# Substitutions in a minibinder against KdsD

The target was bacterial arabinose 5-phosphate isomerase, KdsD. Its site was mostly helical, with nonpolar patches bordered by loops and charged side chains.

Target sequence: MDRSRLQRFFNTPVGELELVTPPLVAPETPVRDAVAAMAEGAQSCVLAVRDGELVGIFTERDVLTKCMGEGFDWSQPLAQVMAPGAPLVIQRSRPIGEAVALMRKHRYRTLPVVDESRRLVGLLRLQELLHYLAEAYPEEVLNIPPRPHQVMETREGG

Starting binder, 63 residues in three helices: SADEVRRAFLAVLAEVRSGKLSPADRPRLIARLRRLYERILEAEAEESGFDFDDLDRHFFGDQ

Modelled complex:
């Protein structure tokens, strides 16, 4: 497979991908209630919005990195544990390659997508992007080495 | 599935949130949460066909 086909894919706007909508909460929502929203739908994150504008993201990883301290107050507002400042987002007009680079740089598996007015459009998940790639460019997928998870587990047995 | 492992993760998280853990139990449950989270990531990679490090290495030219 030549790289020009992949380059065209990575130049495609993010807004052309299928996006998902995780649970939306207010930033004042208690952390316990945000986690309950994640649990109810078996979701990996919630998005904090105010008046349609994205103000934060809270993930399973954030639970592990920010909420496991002894005596952690699960009743505090979600805003108190989210990263300060505006969340990292990508505009829907930007290329998929930029989204991948941001996800790689920050080790993010999800990236919120916004429009020109910074209103939430949806959430790009790494697994959806990889699924799209596998369907659109099956020859590129077939030439990728075995997944590290499968290789590590199966290699111990075989 | 990733969803099944995620439900287990959230169930163990509920125990950690309860605040009724012995000092010995808390570190053990937190370690279990971390392992369950890793299993979620592994299951998601399995469902997608490859993980991000494979994509980066193969398509963006680590070589």
């Amino acid at each position: 497979m030549d790289r020009s086909r992949l380059q065209r894919f990575f130049n495609t706007p993010v807004g052309e991908l299928e996006l998902v909508t995780p649970p939306l909460v207010a930033p004042e929502t208690p952390v316990r209630d945000a986690v309950a929203a994640m649990a109810e739908g078996a979701q990996s994150c919630v998005l904090a919005v105010r008046d349609g504008e994205l103000v934060g993201i809270f993930t399973e990883r954030d639970v592990l990195t920010k909420c496991m301290g002894e005596g952690f107050d699960w009743s505090q507002p979600l805003a108190q544990v989210m990263a300060p400042g505006a969340p990292l987002v990508i505009q829907r007009s930007r290329p998929i390659g930029e989204a991948v680079a941001l996800m790689r740089k920050h080790r993010y598996r999800t990236l919120p997508v916004v429009d020109e007015s910074r209103r939430l459009v949806g959430l790009l998940r790494l697994q959806e992007l990889l699924h799209y790639l596998a369907e659109a460019y099956p020859e590129e997928v077939l030439n990728i080495p075995p997944r590290p998870h499968q290789v590590m587990e199966t290699r111990e047995g075989g | 599935s990733a969803d099944e492992v995620r439900r287990a993760f959230l169930a163990v998280l509920a125990e950690v949130r309860s605040g009724k853990l012995s000092p010995a139990d808390r570190p053990r449950l937190i370690a279990r949460l971390r392992r369950l989270y890793e299993r979620i990531l592994e299951a998601e990679a399995e469902e997608s066909g490859f993980d991000f490090d494979d994509l980066d290495r193969h398509f963006f030219g680590d070589q």

The structures were computed, so every effect on binding is a prediction rather than a measurement. Each variant was made from the best design so far and compared with it.

## 1. Y37E and F50M

With Y37E and F50M, predicted binding was far weaker than at the start. Binder Tyr37, in helix 2, had rested against target Glu60, Arg61 and Leu64, and the binder's loop residue Phe50 against target Leu130, Val141 and Ile144. The variant could not be placed reliably. Replacing a ring with a negative charge beside Glu60 was a plausible cause, though neither substitution was isolated.

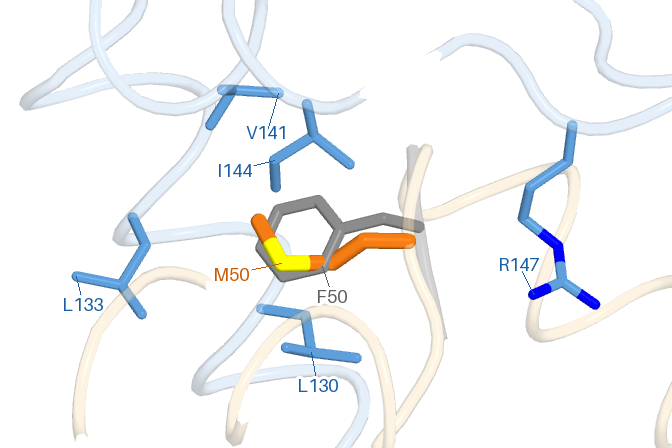
F50M near target Leu130, Val141 and Ile144, with the old side chain gray, the new one orange and target residues blue. Throughout, dashed lines are the polar contacts of just the one model drawn; the discussion ignores those that don't recur across predictions.

## 2. R17F, F52Y and F59M

R17F, F52Y and F59M made predicted binding much weaker. Binder Arg17 had touched target Val35 and Trp74; binder Phe52, target Met103, Arg104 and Leu126; and binder Phe59, target Leu6, Glu140 and Ile144. Burying a tyrosine hydroxyl may have been costly, but no dependable complex emerged to show it.

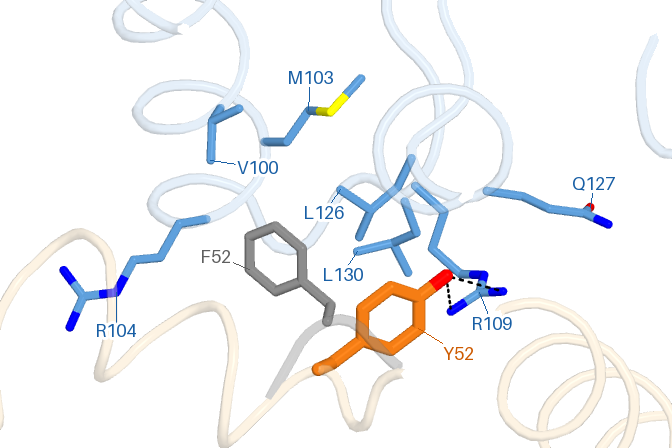
F52Y among target Met103, Arg104 and Leu126.

## 3. D3R, R17M and F52M

D3R, R17M and F52M gave stronger predicted binding, and all were carried forward. The binder shifted, and its Arg3 lay against target Ala42, which the aspartate had only grazed. Binder Met17 added target Arg32 to the existing contacts, while binder Met52 kept the phenylalanine's partners. Removing a positive charge near Arg32 may have helped, although the gain belonged to the set.

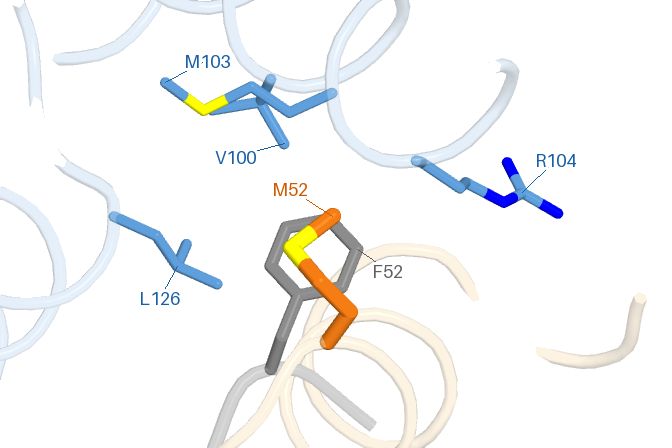
F52M among target Val100, Met103, Arg104 and Leu126.

## 4. R57K and F59W

After R57K and F59W in helix 3, predicted binding was essentially unchanged, and neither was kept. Binder position 57 had no lasting contact either way. The larger Trp59 reached target Met1 and Ile144, but binder His58 lost its packing and hydrogen bond with target Glu140, perhaps cancelling any gain.

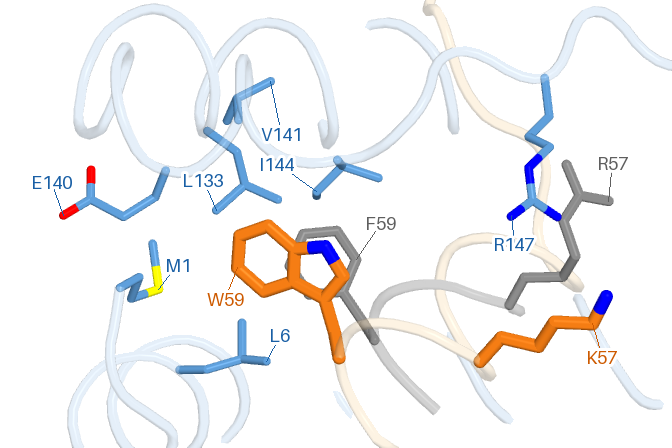
F59W and R57K, with target Met1, Leu6, Glu140 and Ile144.

## 5. R3I, F9H and D56Y

Combining R3I, F9H and D56Y left predicted binding far weaker. Binder Ile3 let go of target Ala42, and binder His9 retained target Leu64 but not Glu60. Binder Tyr56 still touched target Arg104, without the aspartate's salt bridge. Both the lost charge pair and a more polar ring against Leu64 could have contributed.

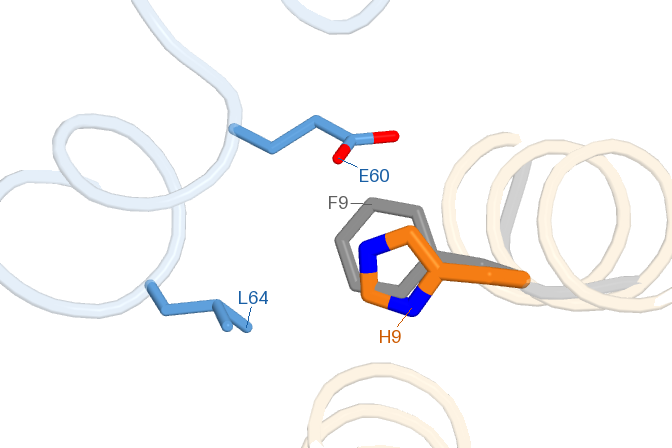
F9H beside target Glu60 and Leu64.

## 6. V16W, Y37D and L41Q

For V16W, Y37D and L41Q, predicted binding was much weaker, with no credible bound arrangement. Binder Val16 had brushed target Met68, and binder Leu41 had leaned on target Arg109. An acid again replaced binder Tyr37 near target Glu60, suggesting repulsion and lost packing, though tryptophan's bulk or glutamine's polarity may also have mattered.

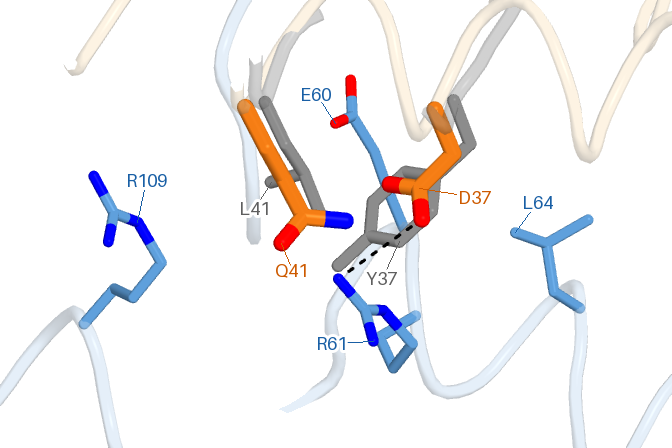
Y37D and L41Q near target Glu60, Arg61, Leu64 and Arg109.

## 7. R7H, E44L and E47F

R7H, E44L and E47F weakened predicted binding sharply. Binder Arg7 had covered target Ala42. In helix 2, Glu44 had formed a salt bridge with target Arg109, and Glu47 a hydrogen bond with target Gln127. The new contacts were uncertain, but leucine and phenylalanine side chains could supply neither polar interaction.

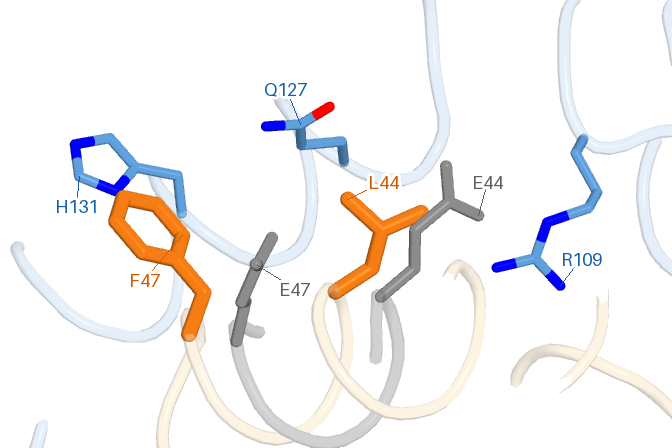
E44L and E47F near target Arg109, Gln127 and His131.

## 8. R6Y and F59Y

The variant carrying R6Y and F59Y had far weaker predicted binding. Binder Arg6 had run along target Ala42, Gln43 and Ser44 and paired with target Glu60. In the shifted complex, Tyr6 hydrogen-bonded to the Gln43 backbone but lacked the salt bridge, a likely cost. Binder Tyr59 kept target Leu6 and lost Glu140.

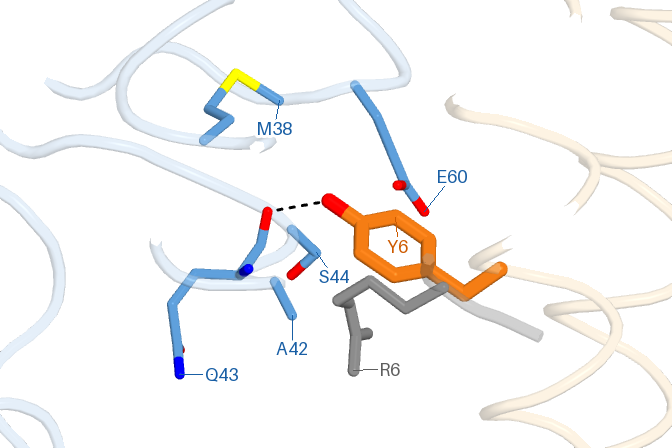
R6Y beside target Ala42, Gln43, Ser44 and Glu60.

## 9. D56R and F60Y

With D56R and F60Y, predicted binding was weaker. Binder Asp56 had paired with target Arg104, and binder Phe60 had sat against target Phe10 and Val100. The binder moved, and neither replacement held a steady contact. Like charges probably repelled at Arg104, while a hydroxyl may have suited the nonpolar patch poorly.

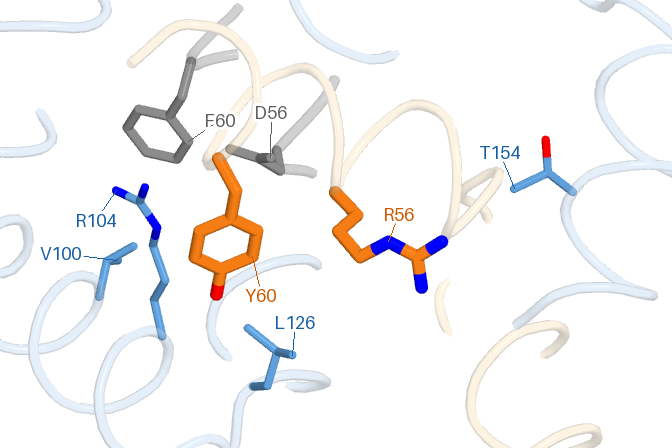
F60Y and D56R near target Val100 and Arg104, with the old binder superimposed on the new pose.

## 10. R28A and M52L

R28A and M52L made no appreciable difference to predicted binding and were not retained. Binder position 28 had no persistent partner, and Leu52 met target Met103, Arg104 and Leu126 as methionine had. This patch apparently accepted either aliphatic side chain.

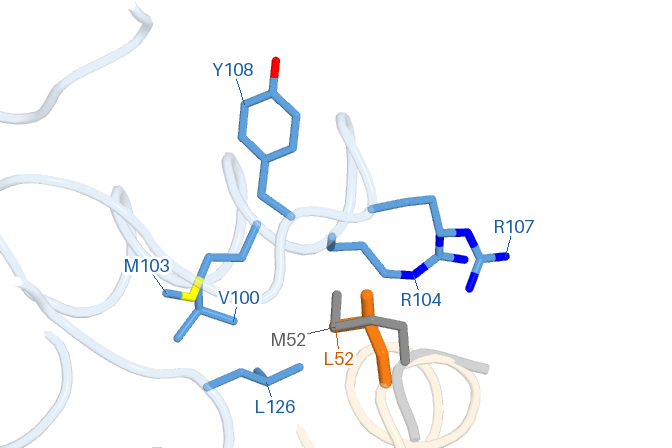
M52L among target Met103, Arg104 and Leu126.

## 11. S48M and D62L

Following S48M and D62L, predicted binding stayed about level, so both were dropped. Binder Met48 reached beyond target Leu130 to Leu126 and Gln127, while binder Leu62 only skimmed target Arg104. As the binder shifted, its Phe50 lost target Leu130 and Ile144, so packing seemed merely redistributed.

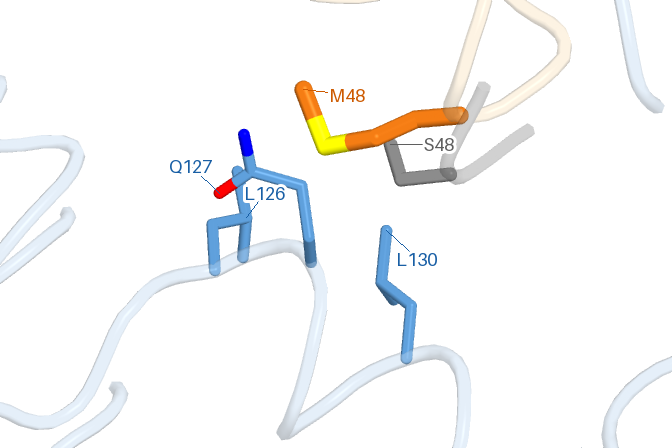
S48M beside target Leu126, Gln127 and Leu130.

## 12. R34V, F50H and D53E

R34V, F50H and D53E produced weaker predicted binding. Binder His50 kept only target Val141, consistent with a nonpolar surface disfavoring a polar ring. Binder Glu53 lost the aspartate's salt bridge to target Arg107 despite having the same charge, and binder Val34 gave up glancing contacts with target Leu64 and Met68.

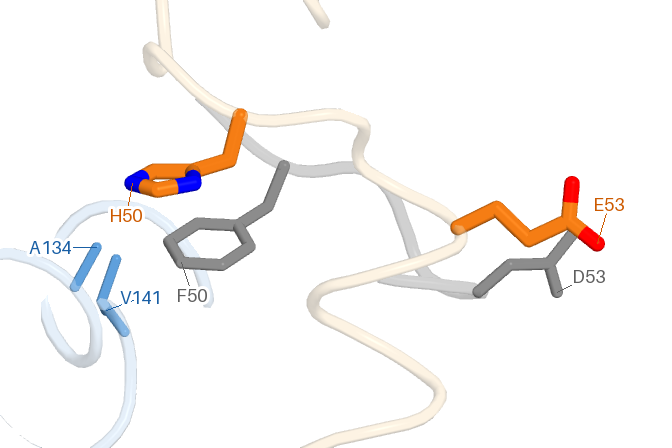
F50H and D53E, with target Ala134 and Val141 and the old binder superimposed on the new pose.

## 13. R6L, R7Y and D56Y

When R6L, R7Y and D56Y were introduced, predicted binding became much weaker, and the binder's placement was unreliable. The substitutions removed the charges that had paired with target Glu60 and Arg104, and put a ring where binder Arg7 had met target Ala42. Losing salt bridges from both helices 1 and 3 plausibly explained the drop.

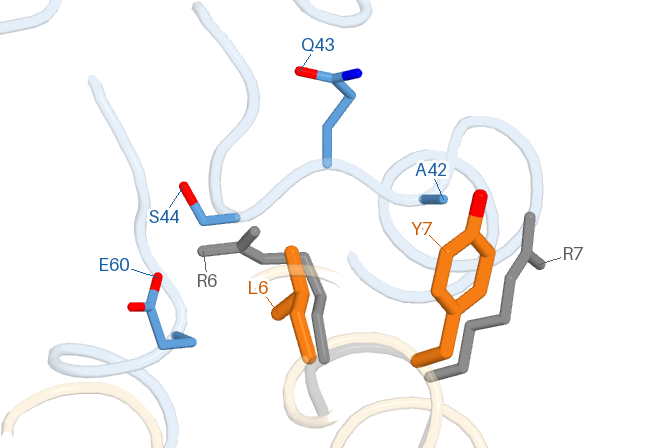
R6L and R7Y near target Ala42, Gln43, Ser44 and Glu60.

## 14. L10F and S48A

L10F and S48A made predicted binding stronger, and this variant replaced variant 3 as the best design so far. Binder Phe10 kept target Met38 and Ala39 and traded Ala42 for Val35; the ring may have covered this nonpolar helix face better. Binder Ala48 stayed on target Leu130, perhaps a better match than serine. The binder also shifted, bringing its Phe59 onto target Val100 and Arg104 and breaking its Glu44 salt bridge with target Arg109, so the source of the gain was unresolved.

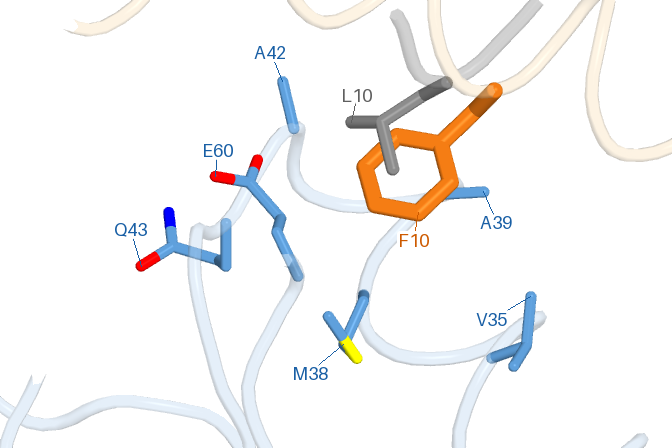
L10F beside target Val35, Met38, Ala39 and Ala42.

## 15. V16I, E42D and F50M

With V16I, E42D and F50M, predicted binding was stronger, and all three were kept. Binder Ile16 touched target Met68 as valine had, and binder position 42 remained without a steady partner. Binder Met50 kept target Leu130 and exchanged Val141 for Leu133 and Ala134. In the shifted complex, binder Met52 regained target Leu126 and binder Asp56 formed a salt bridge with target Arg104.

F50M had also appeared in variant 1. Its acceptance here pointed toward Y37E as the earlier problem, although the surrounding sequence had changed.

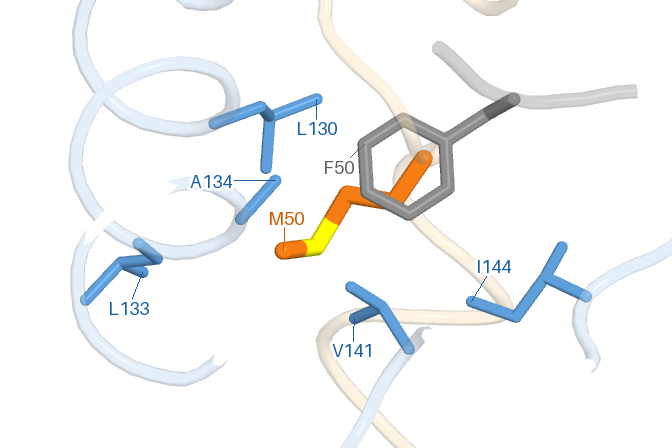
F50M among target Leu130, Leu133, Ala134 and Val141.

## 16. R6T and R26V

R6T and R26V led to far weaker predicted binding and no trustworthy complex. Binder Arg6 had paired with target Glu60, and binder Arg26 had hydrogen-bonded to the backbone of target Met68 and Gly69. The short, uncharged replacements probably sustained neither interaction.

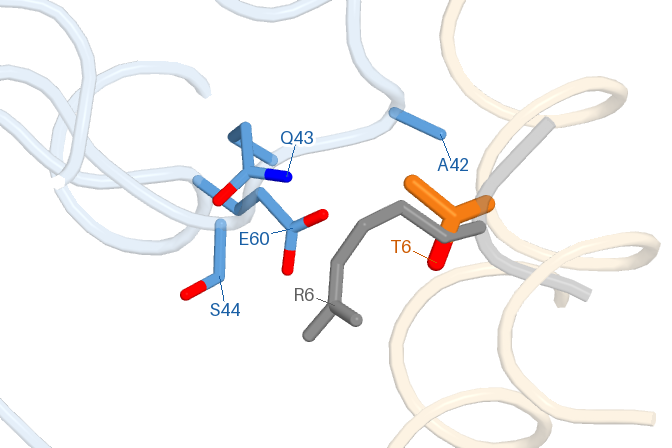
R6T near target Ala42, Gln43, Ser44 and Glu60.

## The resulting design

Variant 15 was the best overall, with far stronger predicted binding than the start and a confidently modelled interface. It carried D3R, L10F, V16I, R17M, E42D, S48A, F50M and F52M.

Final sequence: SAREVRRAFFAVLAEIMSGKLSPADRPRLIARLRRLYERILDAEAEEAGMDMDDLDRHFFGDQ

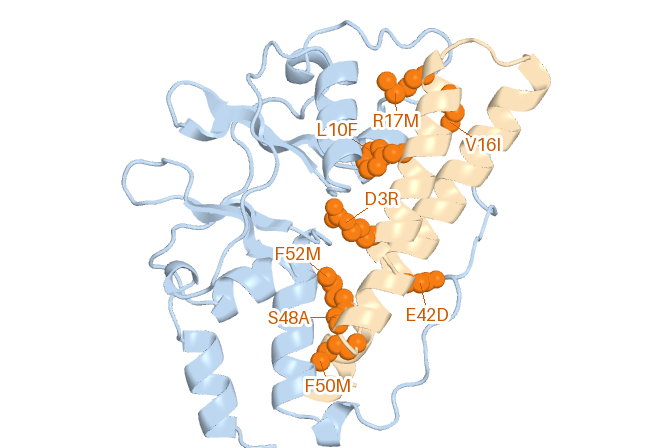
The final complex, with the target pale blue, the binder pale orange and side chains differing from the start as orange spheres.

## What this target wants from a binder

The predictions favored broad nonpolar contact edged by specific polar partners. Because substitutions came in groups, each positional preference is an inference.

On one side, binder Phe9, Phe10, Leu13, Ile16, Met17, Ile30, Leu33 and Tyr37 covered the surface around target Val35, Leu64 and Met68. On the other, binder Ala48, Met50, Met52 and Leu55 gathered around target Leu126 and Leu130, with leucine also tolerated at 52. Binder Phe59 and Phe60 supplied rings for target Leu6, Phe10 and Val100, and tryptophan was tolerated at 59.

The favored polar residues were binder Arg6 for target Glu60, binder Asp56 for target Arg104, binder Glu47 for target Gln127, and binder Arg26 for the target backbone at Met68 and Gly69.

The predictions disfavored variants that removed these partners, placed an acid at binder position 37, or introduced more polar rings: histidine at 9 or 50, or tyrosine at 52, 59 or 60. Variants with extra bulk at 48 or 59 brought no predicted gain, so a new contact is best weighed against those lost around it.